# Mutating a minibinder against a Helicobacter bilis PKD domain protein

The target is a PKD domain-containing protein from Helicobacter bilis, possibly a single domain of it.

Target sequence: MEKGANNGFYTDFDTTILEIYATKSVIAIDEVIGFHIVTSIELVEVEWDFGDGEVSSQKDNILKSFSKEGSYNVRLKALVEVENKDYINDKSQDKFVMKEYFRDLEILVC

Starting binder sequence: ESERERRRRKKEILIRSLLAFVRNLRRNGGIGDAAFVEFLRLIRKLAEVEDDSEEYRRILREILKLIRFANRQRQQQ

Modelled complex:
């Protein structure tokens, strides 16, 4: 049995995918690039943090440029509604809870 | 929701996400026509096979391998 090859790894089953991409990772100042999410789960809400003070809540069609040289860590925070495991033993709790997932990539601006 | 229904829903979401990704990548000049056609061919095949089959997993691994390869090459420039 082969494990660990899935970049969208979670403790869930093999069909769970959550990955992010930039169309280019080494760019010039003011060069416009795109950011994308490839996923098999329903995202209730997202937040992109581009590492330069700018954020976005868009799930797709992200076009972005950087005005200063540097290395930027771009982070996606994704909110997913999952079943609350504690609900089975405590019915006063909500049946579903929100869980946050994070993905990172780096952009080098020269 | 049954296990089968959960897998089917995940498959639908994934295919929609892959189509959006490939369309955007082509629009932004990230892939050429040949790569675009090959991505679409694989996504279409993925949609047509059972989500618990070995063929599904094989096709999915191929798609993800292509995506990781493209991303890796850009980071190395």
């Amino acid at each position: 049995m082969e494990k660990g090859a899935n970049n969208g790894f979670y403790t869930d089953f093999d069909t769970t995918i959550l990955e992010i991409y930039a169309t280019k990772s080494v760019i010039a100042i003011d060069e416009v690039i795109g950011f994308h999410i490839v996923t098999s789960i329903e995202l209730v809400e997202v937040e992109w943090d581009f590492g330069d003070g700018e954020v976005s809540s868009q799930k797709d069609n992200i076009l972005k440029s950087f005005s200063k040289e540097g290395s930027y860590n771009v982070r996606l925070k994704a909110l997913v509604e999952v079943e609350n495991k504690d609900y089975i033993n405590d019915k006063s709790q909500d049946k579903f809870v929100m869980k946050e997932y994070f993905r990172d990539l780096e952009i080098l601006v020269c | 929701e049954s296990e089968r229904e959960r897998r089917r829903r995940k498959k639908e979401i994934l295919i929609r996400s892959l189509l959006a990704f490939v369309r955007n990548l082509r629009r932004n000049g990230g892939i050429g026509d040949a790569a675009f056609v090959e991505f679409l061919r694989l996504i279409r095949k993925l949609a047509e096979v059972e989500d618990d089959s070995e063929e599904y997993r094989r096709i999915l691994r191929e798609i993800l391998k292509l995506i990781r390869f493209a991303n890796r090459q850009r980071q190395q420039q």

The 77-residue binder lays helices 1 and 3 against the target's strands and neighbouring loops. Helix 1 runs from target Thr16 and Ser40 across Val38 to His36, while helix 3 follows target Glu19, Tyr21, Thr23 and Ser25. All structures and binding changes here are computed predictions, not observations.

Each variant is built on and compared with the template, the best design so far. Residues belong to the binder unless assigned to the target.

## Asn24 to Phe, Asn28 to Trp

Q: On helix 1, Asn24 rests on target His36, and Asn28 only grazes that area. What happens when both become aromatic?

A: The pair is expected to help, and this variant becomes the template. Phe24 covers target Thr23, Gly34, Phe35 and His36, Trp28 meets target Leu63, and Arg6 gains a salt bridge to target Glu83. The rings probably bury more surface, though neither can be credited alone.

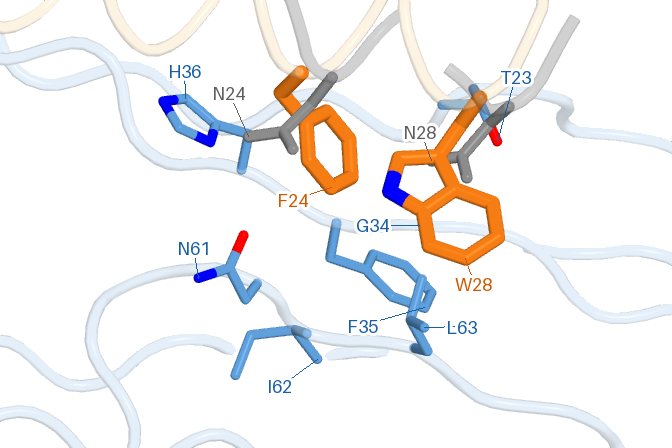
Asn24 to Phe and Asn28 to Trp near target His36 and Leu63, with old side chains gray, new ones orange and target residues blue. Dashes in these pictures mark polar contacts in a single prediction; the text counts only contacts that most of the models share.

## Ser17 to Thr

Q: Ser17, on helix 1, hydrogen-bonds to the backbone of target Ile37 and Thr39. What does an added methyl group do?

A: It is expected to hurt badly, so Ser17 stays. No reliable bound arrangement emerges. A branched side chain may not fit so close to the target backbone.

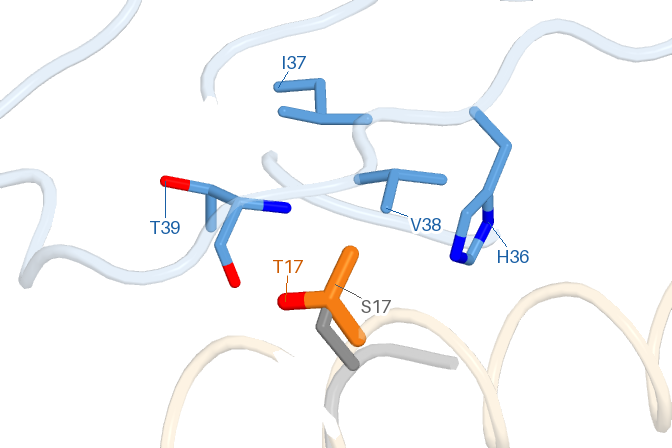
Ser17 to Thr, overlaid on the template's pose, beside target Ile37 and Thr39.

## Arg6 to Met, Lys10 to Ile

Q: On helix 1, Arg6 pairs with target Glu83 and Lys10 hydrogen-bonds to target Thr16. How do hydrophobic replacements fare?

A: They are expected to hurt severely and are dropped. The binder's placement becomes uncertain, plausibly because neither side chain can supply those polar bonds.

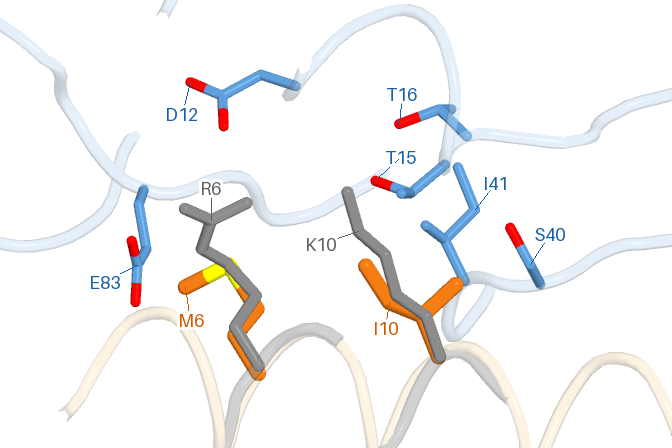
Arg6 to Met and Lys10 to Ile, overlaid on the template's pose, near target Thr16 and Glu83.

## Leu60 to Ala

Q: Leu60, on helix 3, leans against target Ile17. What follows from trimming it?

A: Trimming is expected to help, and Ala60 enters the template. It scarcely reaches target Ile17, but the binder shifts, bringing Phe24 and Leu25 against target Tyr21 and Leu64 against target Glu19. Leucine may have obstructed this seating.

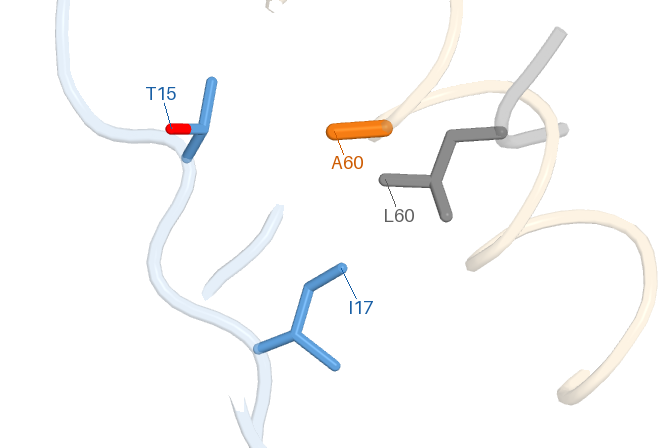
Leu60 to Ala beside target Thr15 and Ile17.

## Phe21 to His, Leu25 to Gln

Q: On helix 1, Phe21 contacts target Tyr21, His36 and Val38, and Leu25 touches the same tyrosine. What if both become more polar?

A: Little change is expected, and the template stands. His21 keeps those partners and adds a backbone hydrogen bond to target His36, while Gln25 merely brushes target Thr23. The binder shifts, with gains and losses that perhaps cancel.

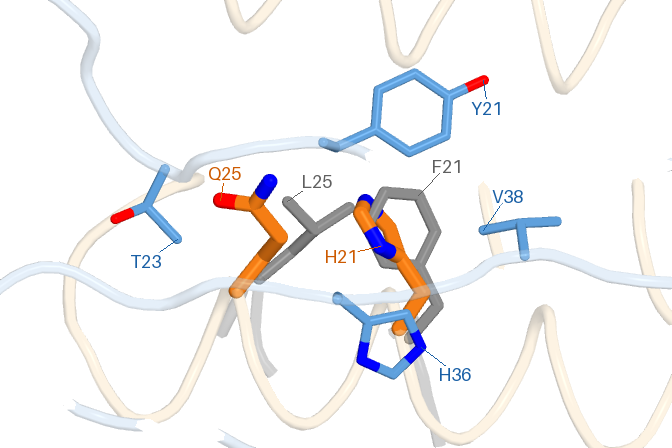
Phe21 to His and Leu25 to Gln near target Tyr21, Thr23 and His36.

## Lys10 to Arg, Ile13 to Phe

Q: Lys10 bonds to target Thr16, and Ile13, a turn along, sits against target Ser40 and Ile41. How do larger residues of similar character perform?

A: This variant is expected to hurt greatly and is set aside. It has no dependable pose. Charge is preserved, so size or shape at either position may be responsible.

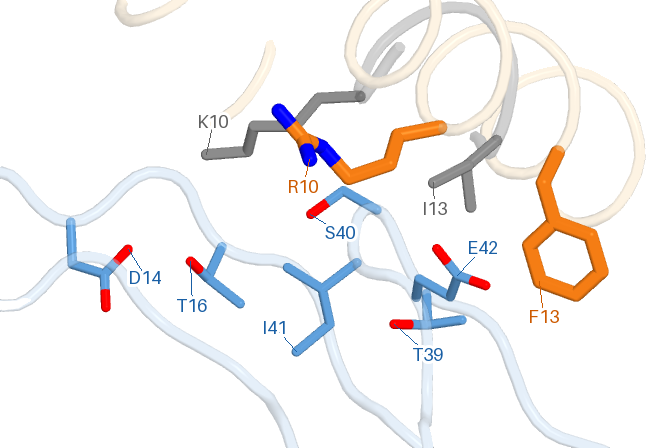
Lys10 to Arg and Ile13 to Phe near target Thr16, Ser40 and Ile41.

## Ala60 to Asn, Asn71 to Lys

Q: On helix 3, Ala60 grazes target Ile17, while Asn71 bonds to the backbone of target Ile20 and touches target Tyr21. What do an amide and a positive charge bring?

A: Together they are expected to help, and both join the template. Asn60 reaches target Thr15. Lys71 keeps the old contacts and adds a salt bridge to target Glu19, while Lys10 gains a bond to the backbone of target Asp12. Charge pairing probably contributes, but is not isolated.

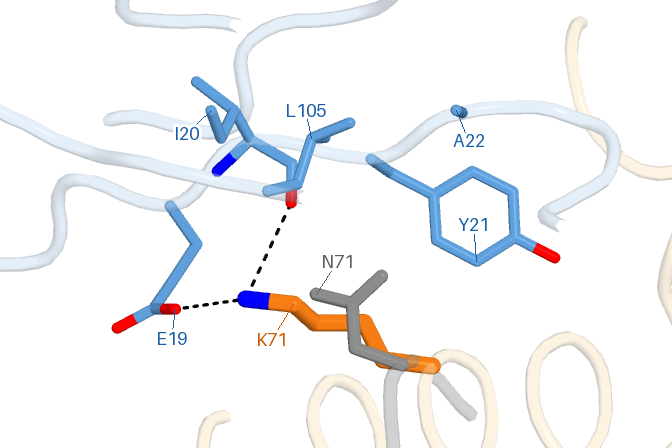
Asn71 to Lys beside target Glu19, Ile20 and Tyr21.

## Lys10 to Tyr, Ile67 to Phe

Q: Lys10 now hydrogen-bonds to target Asp12, Thr15 and Thr16, and Ile67, on helix 3, contacts target Glu19 and Val38. What do rings do here?

A: They are expected to hurt sharply, and neither is kept. The binder cannot be placed with confidence, and this variant alone cannot apportion the blame.

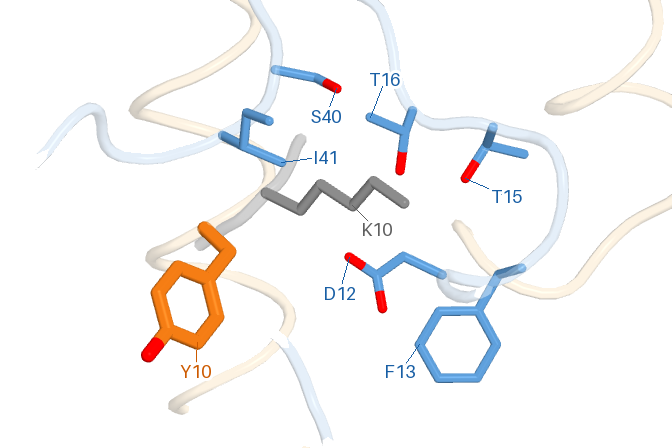
Lys10 to Tyr, overlaid on the template's pose, near target Asp12, Thr15 and Thr16.

## Lys10 to Tyr

Q: What if Lys10, with those same bonds, becomes tyrosine while Ile67 stays?

A: Alone, the mutation is still expected to hurt badly, so lysine remains. Tyr10 lies against target Ile41 and makes none of those bonds. The target's loop seems to suit a flexible chain ending in an amine.

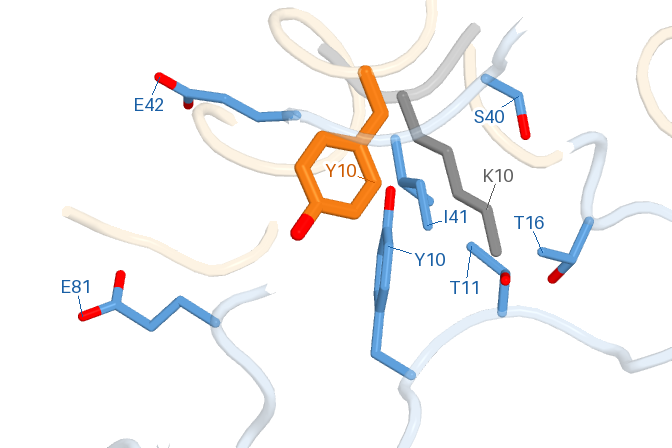
Lys10 to Tyr near target Thr16, Ser40 and Ile41.

## Arg74 to Ala, Gln75 to Ser

Q: Late in helix 3, Arg74 contacts target Tyr21, Thr23 and Lys24, with hydrogen bonds to target Thr23 and Ser25. Gln75 hardly reaches that serine. What does shortening both do?

A: Shortening is expected to help, giving a new template. Ala74 retains target Tyr21, and Ser75 hydrogen-bonds to target Ser25. That bond, or less bulk and positive charge beside target Lys24, may explain the gain.

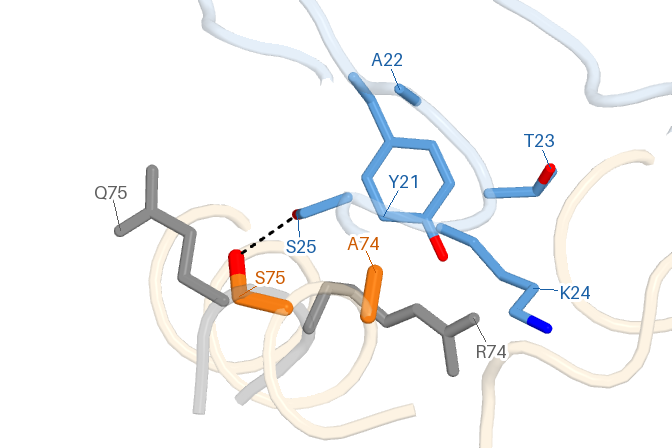
Arg74 to Ala and Gln75 to Ser near target Tyr21, Lys24 and Ser25.

## Asn60 to Ala, Lys71 to Glu

Q: Asn60 bonds to the backbone of target Thr15, and Lys71 pairs with target Glu19. What comes of removing the amide and reversing the charge?

A: The combination is expected to hurt greatly and is discarded. Both positions nearly lose contact, and the binder shifts. Repulsion between Glu71 and target Glu19 is a likely cause, since Ala60 is tolerated in an earlier template.

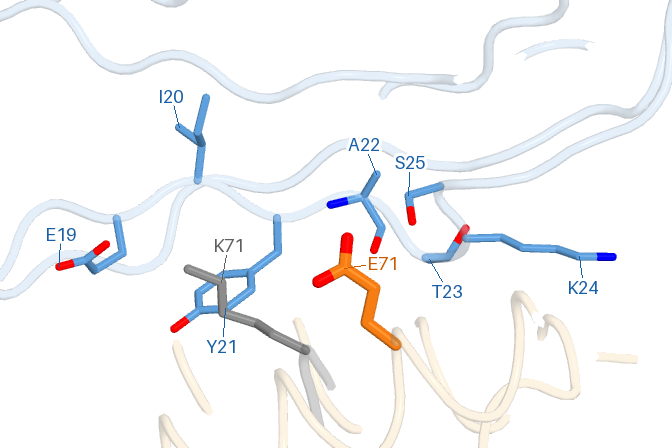
Lys71 to Glu near target Glu19, Tyr21 and Ala22.

## Asp52 to Asn

Q: Asp52 sits in a loop with no lasting target contact. What does neutralizing it do?

A: It is expected to make little difference, and the template is retained. Asn52 also lacks a steady partner, which probably explains why.

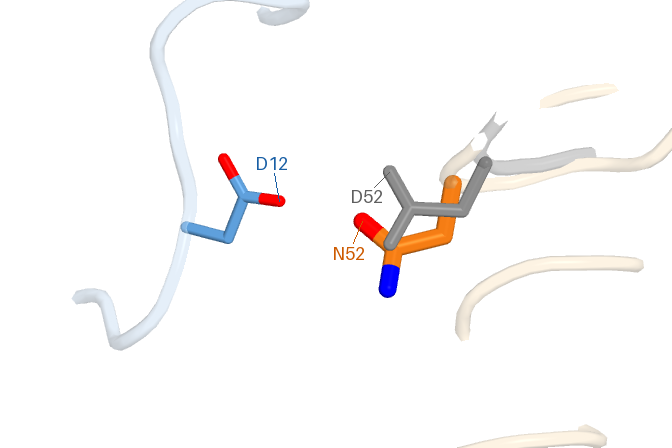
Asp52 to Asn, shown with target Asp12.

## Ile13 to Asn, Ile67 to Phe

Q: Ile13 covers target Ser40, Ile41 and Glu42, and Ile67 meets target Glu19 and Val38. What if one turns polar and the other aromatic?

A: These mutations are expected to hurt, so both isoleucines stay. Phe67 keeps its partners, but Asn13 holds only target Ser40, and Lys10 loses packing. Loosening around position 13 is plausible, though Phe67 may contribute.

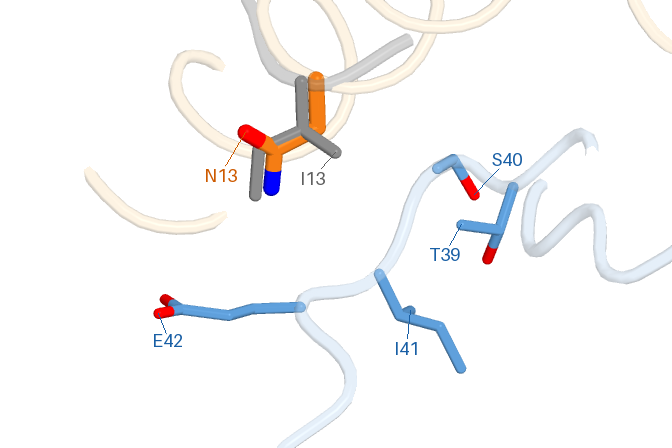
Ile13 to Asn beside target Ser40, Ile41 and Glu42.

## Lys10 to Tyr, with Ala74 and Ser75 present

Q: Lys10 still bonds to target Asp12, Thr15 and Thr16. How does tyrosine fare in this template?

A: Again it is expected to hurt, though less steeply, and is dropped. Tyr10 only skims target Ser40 and Ile41, so the lost hydrogen bonds remain the likely cause.

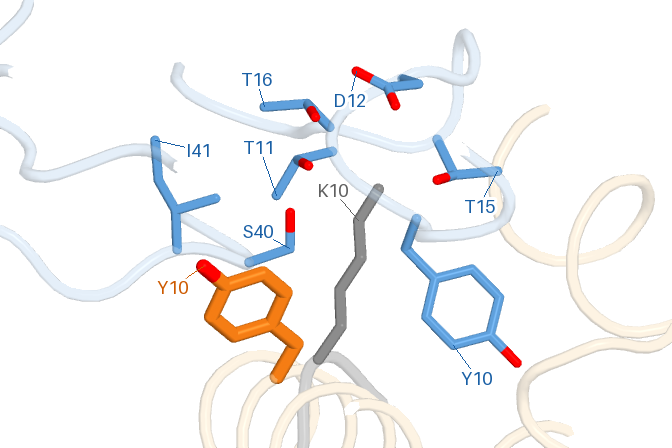
Lys10 to Tyr among target Asp12, Thr16, Ser40 and Ile41.

## Asn60 to Thr, Lys71 to Leu

Q: Asn60 bonds to target Thr15, and Lys71 to target Glu19 and Ile20. What happens with threonine and a nonpolar leucine?

A: The exchange is expected to hurt severely, leaving the template unchanged. No trustworthy pose results. Leucine's side chain cannot make lysine's polar bonds, a probable cost, but Thr60 may share the blame.

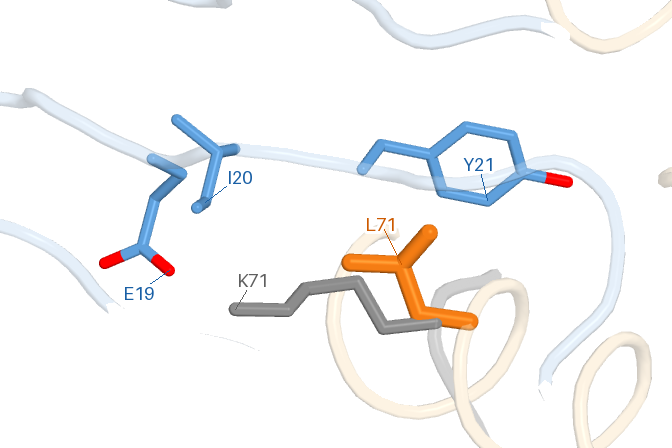
Lys71 to Leu, overlaid on the template's pose, beside target Glu19, Ile20 and Tyr21.

## Ser17 to Thr, Asp52 to Asn

Q: Ser17 bonds to the backbone of target Thr39, while Asp52 has no steady partner. How do these mutations behave together?

A: They are expected to hurt badly and are not adopted. Thr17 keeps the bond, but Lys10 loses contacts with target Asp12, Thr15 and Thr16. Since Asn52 alone is neutral, threonine is the likely cause, perhaps by nudging helix 1.

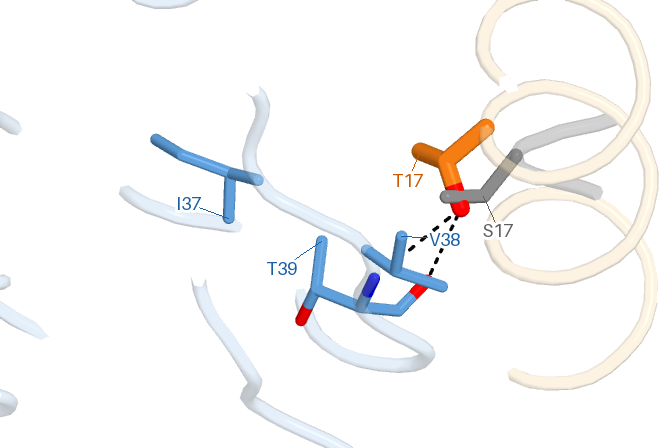
Ser17 to Thr beside target Ile37, Val38 and Thr39.

## Ala20 to Gly

Q: Ala20, on helix 1, lightly brushes target His36. What does removing its methyl group do?

A: Predicted binding is about the same, and Ala20 stays. Gly20 has similarly faint contact, suggesting the methyl adds little.

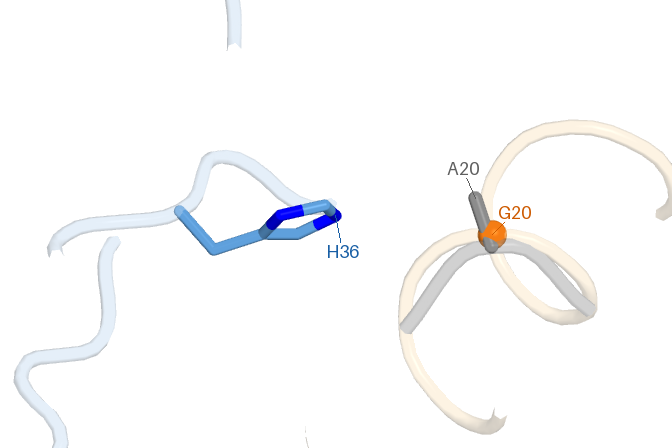
Ala20 to Gly beside target His36.

## The best design and what the target favors

The best design carries Phe24, Trp28, Asn60, Lys71, Ala74 and Ser75, and is predicted to bind far better than the start, with a confidently modelled interface.

Final sequence: ESERERRRRKKEILIRSLLAFVRFLRRWGGIGDAAFVEFLRLIRKLAEVEDDSEEYRRINREILKLIRFAKRQASQQ

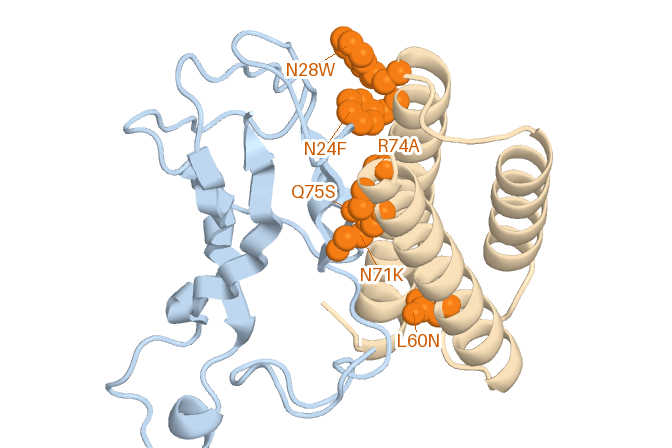
The final complex, with the target pale blue, the binder pale orange and the mutated side chains as orange spheres.

On helix 1, the predictions favor Lys10 bonding to target Asp12, Thr15 and Thr16, and a small Ser17 against the backbone of target Thr39. Paired mutations also support Arg6 near target Glu83, aliphatic Ile13, and aromatics at 24 and 28 over target His36 and Leu63. Either ring tried at 21 spans target Tyr21, His36 and Val38.

On helix 3, they favor positive charge facing target Glu19, supplied by Lys71 and the unvaried Arg68, along with Asn60 by target Thr15 and small residues at 74 and 75. They disfavor tyrosine at 10, threonine at 17, leucine at 60 and, judging from paired mutations, acidic or nonpolar residues at 71.